# Reshaping a nanobody against a bacterial metal-binding protein

The target was a bacterial metal-binding protein, or possibly one domain of it: MIHHKHLTDIELKKLLKNKQIQYAGWLKGKIFGHLKCPSGKKNMSRKTRVFFKSIEEAESLGFRPCAKCMKEAYKTWKTIRNEQK

The starting binder was a nanobody: QVQLVESGGGLVQAGGSLRLSCAASGATEKIYISTWFRQAPGKEREFVAAVRNYNGRITYLPSVKGRFTISRDNAKNTVYLQMSSLKPEDTAVYYCGGQRYSPNDGEPDKTYWGQGTQVTVSS

Residues are numbered sequentially along each chain, without an antibody numbering scheme. Every structure and outcome here reflects a computer prediction of the interface, not a lab measurement.

The nanobody sat mainly against two helical stretches of the target. On one, binder Y32 and Y101 rested against target I55, while binder R52 and Y54 met the acidic pair E56 and E59. Along the other, from target E72 to Q84, lay binder I33, F47, A50, T59 and Q99. The third binding loop, CDR3, also reached target Q22 and Y23 through P103, and target K19 through N104.

Each mutant was built on the best design so far, called the parent sequence, and compared with it. Swaps always refer to the binder.

## 1. K110T

K110, in CDR3, had no consistent target contact. Once K110T was introduced, the predicted interaction weakened. The mutant could not be placed reliably, and the contacts did not explain the loss.

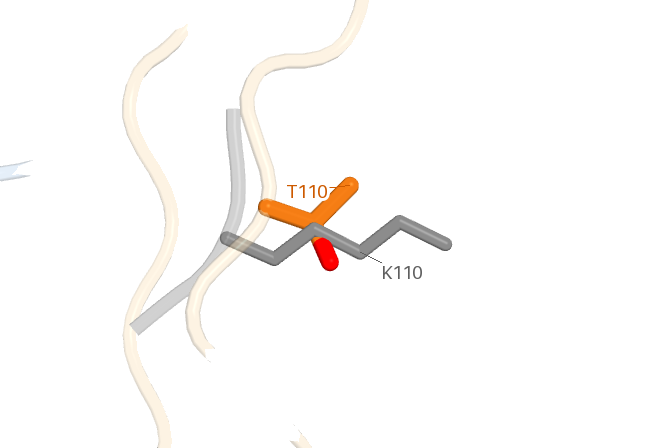
K110T is shown with the old side chain gray and the new one orange; target residues, blue in close-ups, are too distant to appear. In every panel, a dashed line is a polar contact in that particular model; the discussion ignores those that don't recur across predictions.

## 2. R52G/Y54W

In CDR2, R52 formed a salt bridge with target E59, while Y54 hydrogen-bonded to that glutamate and leaned on target E56. With R52G/Y54W, the nanobody was predicted to bind more loosely. No dependable pose emerged. Losing the charge pair may have hurt, but the bulky tryptophan could also have contributed.

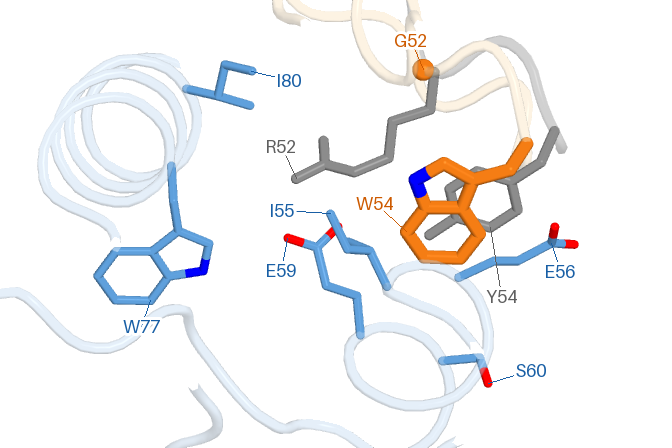
R52G/Y54W is shown near target I55, E56, E59, W77 and I80.

## 3. D109V

D109, in CDR3, grazed target H34, M70, E72 and A73. The D109V form was expected to grip less tightly. Its placement was uncertain, though a nonpolar valine may have been a poor match for these partly polar surroundings.

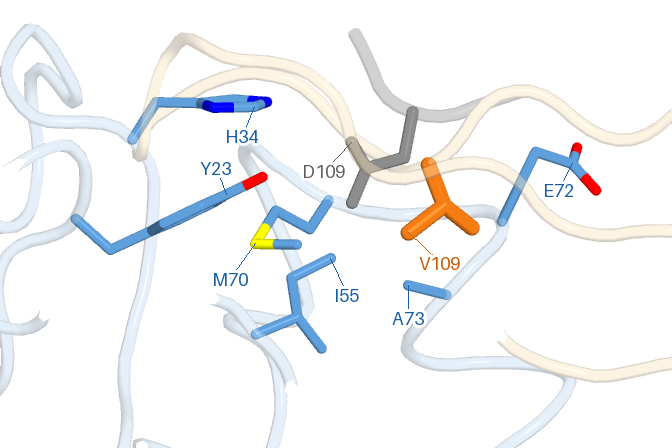
D109V is laid onto the earlier pose near target H34, M70, E72 and A73.

## 4. Y54R/Y101T

Y54 touched target E56 and E59, and Y101 in CDR3 lay against target I55. Together, Y54R/Y101T pushed predicted binding upward, and this became the parent sequence.

R54 still touched target E56, and T101 still touched target I55. Elsewhere, binder Y60 and L61 picked up target Q84 and E83, respectively, while binder I33 eased away from target T76 and I80. A positive arginine plausibly suited the acidic patch, but neither swap could be credited alone.

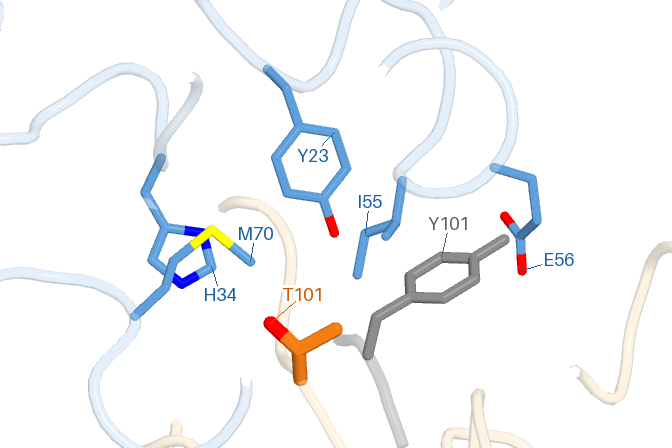
Y101T is shown with target Y23, H34, I55, E56 and M70.

## 5. R52S

R52 had kept its salt bridge to target E59. In the presence of R52S, modelled binding appeared greatly diminished. No reliable pose was found. Serine is short and uncharged, so the missing bridge was the likely cause.

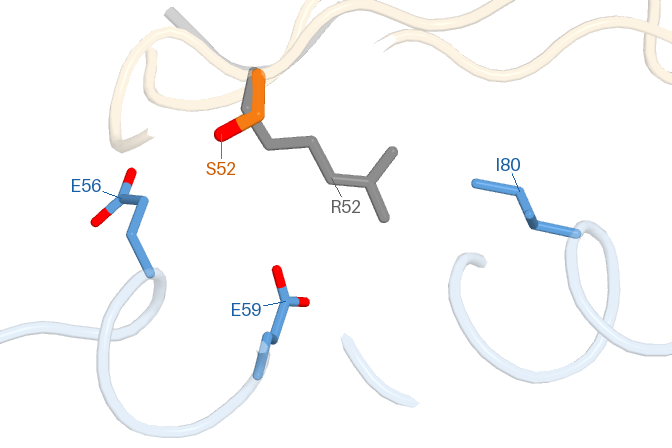
R52S is laid onto the earlier pose beside target E56, E59 and I80.

## 6. D109T

D109 now hydrogen-bonded to target H34. Once D109T was introduced, the computed interaction weakened sharply. The binder's position was unresolved. Threonine can also hydrogen-bond, which suggested that aspartate's charge or shape mattered beyond simple polarity.

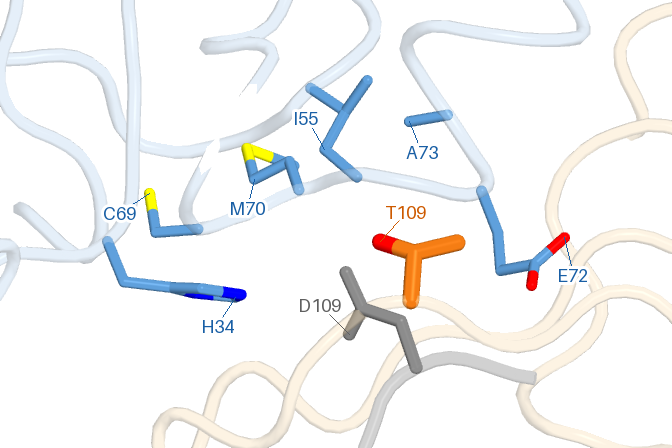
D109T is shown near target H34, M70, E72 and A73.

## 7. Y32Q/N104Y

Y32, in CDR1, rested on target I55, while N104 in CDR3 only brushed target Q22 and L35. With Y32Q/N104Y, the nanobody was predicted to bind far more loosely. It had no trustworthy pose. Removing an aromatic ring from target I55 may have been costly, although the added bulk in CDR3 could equally have been responsible.

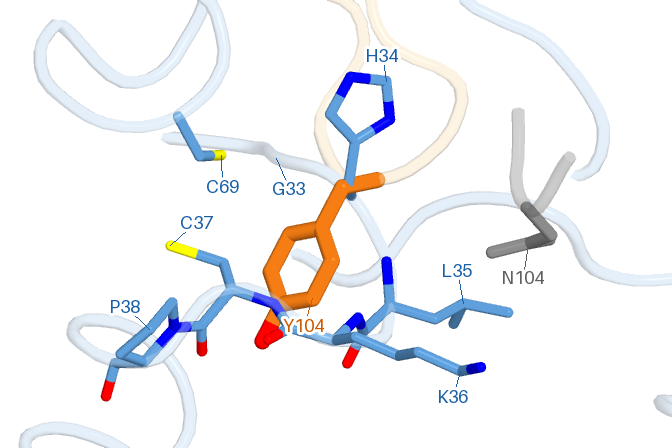
N104Y is laid onto the earlier pose near target G33 through P38 and C69.

## 8. Q99L

Q99, in CDR3, lay against target E72 and A73, hydrogen-bonding to the target's E72 backbone and to T76. The Q99L form was expected to grip more tightly and became the parent sequence.

Leucine kept the packing against target E72 and A73 without those hydrogen bonds. A snug nonpolar fit was probably worth more here, since a polar side chain must give up bonds to water before making new ones.

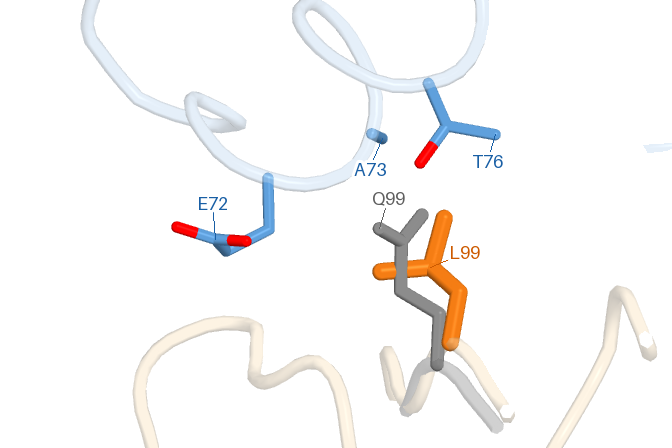
Q99L is shown against target E72, A73 and T76.

## 9. D109W

In this parent sequence, D109 sat against target E72. D109W pushed predicted binding steeply downward. The mutant found no convincing placement. Valine, threonine and tryptophan had all fallen short, pointing to a preference for aspartate's small, charged side chain.

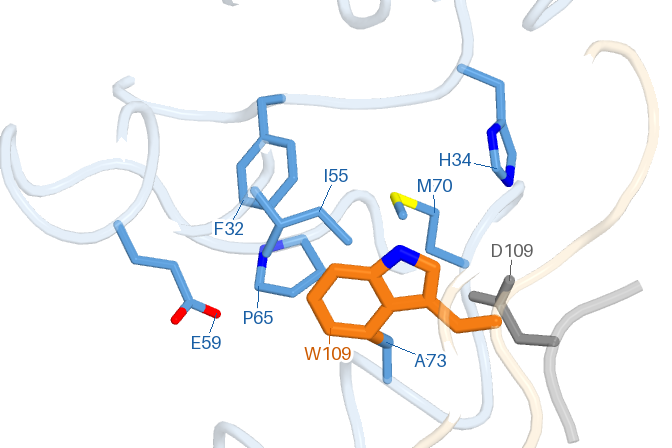
D109W is shown near target F32, H34, I55, P65 and M70.

## 10. D105Y

D105, in CDR3, made no lasting contact with the target. In the presence of D105Y, modelled binding appeared enhanced, and the swap joined the parent sequence.

The tyrosine nestled against target loop residues H34, K36, C37, P38 and C69. Binder P103 gained a backbone hydrogen bond to target H34, and binder D109 engaged target M70 and the E72 backbone. The broad ring likely supplied a new anchor that also steadied its neighbors.

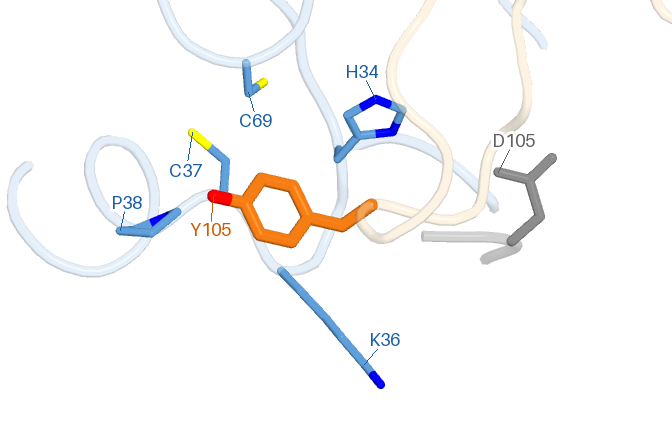
D105Y is shown with target H34, K36, C37, P38 and C69, with the old binder laid onto the new pose.

## 11. R52S

R52 still paired with target E59 in the updated parent sequence. Once R52S was introduced, the predicted interaction weakened. Serine made no stable contact, and the nanobody's framework shifted, gaining target T79 but losing the contacts made by binder Y60 and L61. Arginine's reach and charge again seemed important.

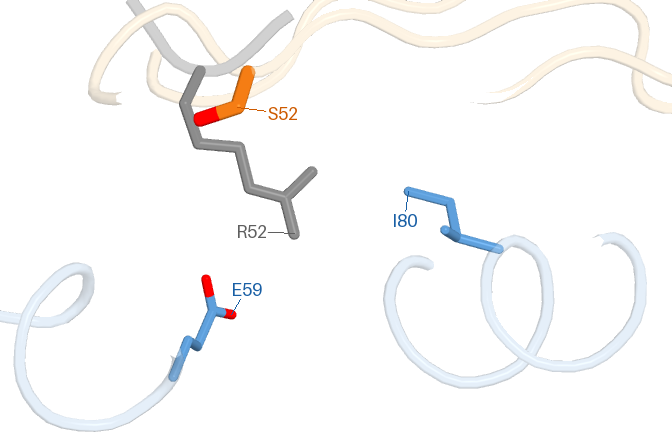
R52S is shown with target E59 and I80.

## 12. R54N

R54 lay against target E56 and now formed a salt bridge with it. With R54N, the nanobody was predicted to bind more loosely. Asparagine touched and hydrogen-bonded to the same glutamate, but a neutral partner apparently could not replace the charge pair.

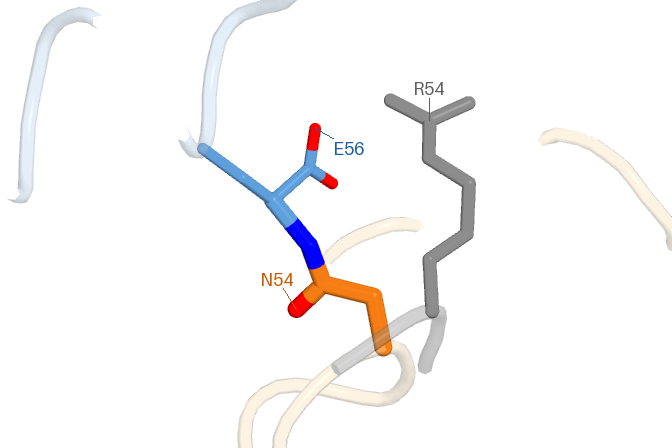
R54N is shown beside target E56.

## 13. P103T/Y105S

P103 rested on target Q22 and Y23 and bonded through its backbone to target H34, while Y105 covered the patch around target C37. The P103T/Y105S form was expected to grip less tightly. Neither new residue held a steady contact. Both rings probably helped seat CDR3, though their contributions could not be separated.

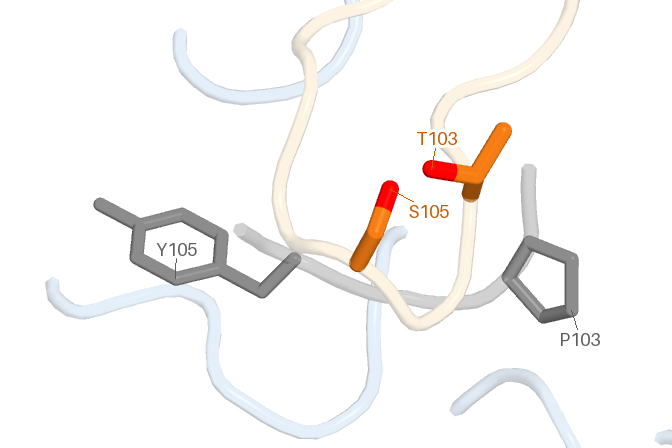
P103T/Y105S is shown with the old binder laid onto the new pose and no target residue near enough to draw.

## 14. K110Y

K110 only skimmed target E72. K110Y pushed computed binding far downward. Tyrosine found no consistent partner, and binder P103 lost its hold on target Q22 and Y23. Since threonine had also fared worse, lysine may have supported the loop's shape or offered a useful charge near target E72. Its direct contacts explained little.

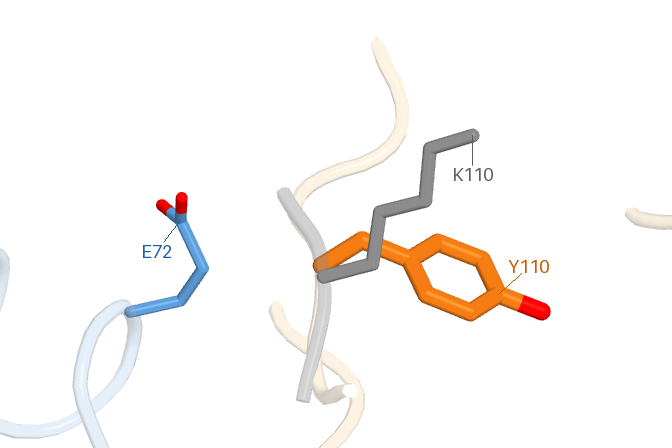
K110Y is shown near target E72.

## 15. T101P

T101 sat against target I55. In the presence of T101P, predicted binding appeared much diminished. Proline kept that contact, but binder P103 came away from target Q22 and Y23. Proline restricts the backbone, so it may have bent CDR3 out of its favored shape.

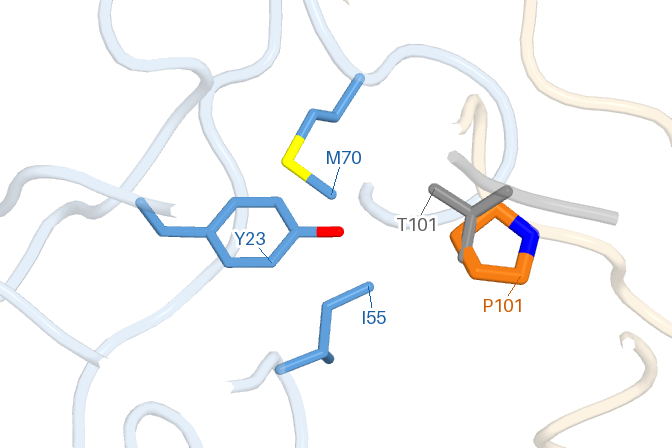
T101P is shown with target Y23, I55 and M70.

## 16. R54L

R54 offered target E56 both packing and a salt bridge. Once R54L was introduced, the modelled interaction weakened. Leucine preserved only the packing. Taken with the asparagine result, this suggested that positive charge was what mattered.

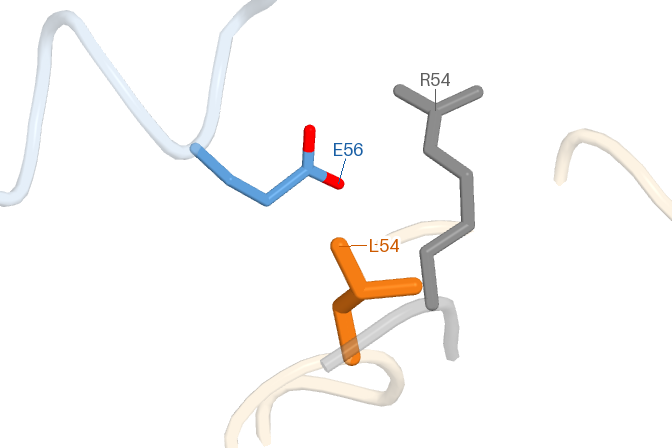
R54L is shown beside target E56.

## 17. I33K

I33, in CDR1, made only glancing contact with target T76. With I33K, the nanobody was predicted to bind far more loosely. No credible pose emerged, and so light a contact did not explain the drop. Lysine may have put a charge where the interface or the nanobody's own fold needed something nonpolar.

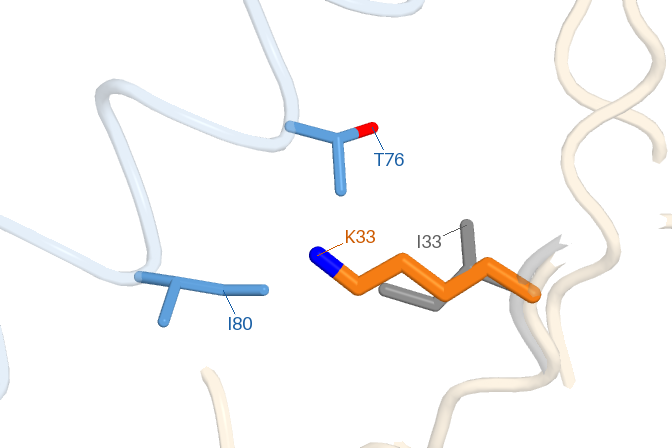
I33K is laid onto the earlier pose near target T76 and I80.

## 18. R52S/R54N

R52 and R54 formed salt bridges with target E59 and E56, respectively. The R52S/R54N form was expected to grip less tightly. S52 had no regular contact, and N54 merely rested on target E56. New packing against target T79 and I80 apparently did not make up for the lost bridges, in line with each single swap.

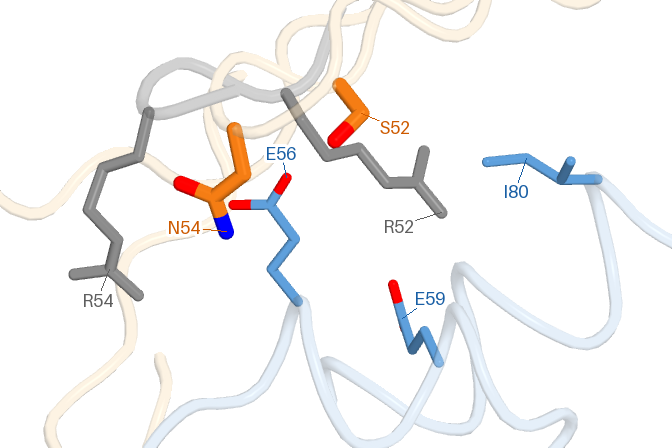
R52S/R54N is shown with target E56, E59 and I80.

## The final design

The best design was mutant 10, carrying Y54R/Q99L/Y101T/D105Y: QVQLVESGGGLVQAGGSLRLSCAASGATEKIYISTWFRQAPGKEREFVAAVRNRNGRITYLPSVKGRFTISRDNAKNTVYLQMSSLKPEDTAVYYCGGLRTSPNYGEPDKTYWGQGTQVTVSS

Its predicted binding was far better than that of the starting design, although confidence in the modelled interface was only moderate.

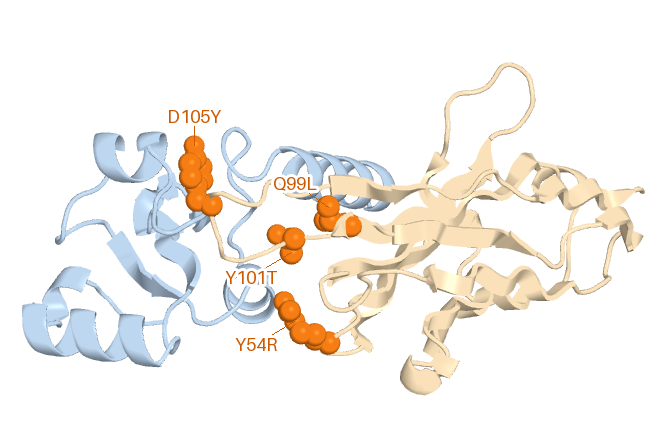
The final complex is shown with the target pale blue, the binder pale orange and side chains that differ from the start as orange spheres.

## What this target wants from a binder

The predictions favored long, positive side chains facing the acidic helix, with binder R52 on target E59 and binder R54 on target E56. They also favored a nonpolar leucine at binder position 99 against target E72 and A73, and an aromatic tyrosine at 105 against the target loops around H34, P38 and C69.

Around those anchors, the preferred design kept Y32 and T101 on target I55, P103 on target Q22 and Y23, and a small, acidic D109 bonded to the backbone of target E72 and A73. Binder F47, T59, Y60 and L61 lined the target helix from I80 to Q84, though they were never swapped.

The predictions argued against neutralizing either arginine, placing proline at 101 or lysine at 33, and replacing D109 or K110. A residue with little direct contact was not necessarily free to change: binder position 105 offered a gain, while 33 and 110 were better left alone.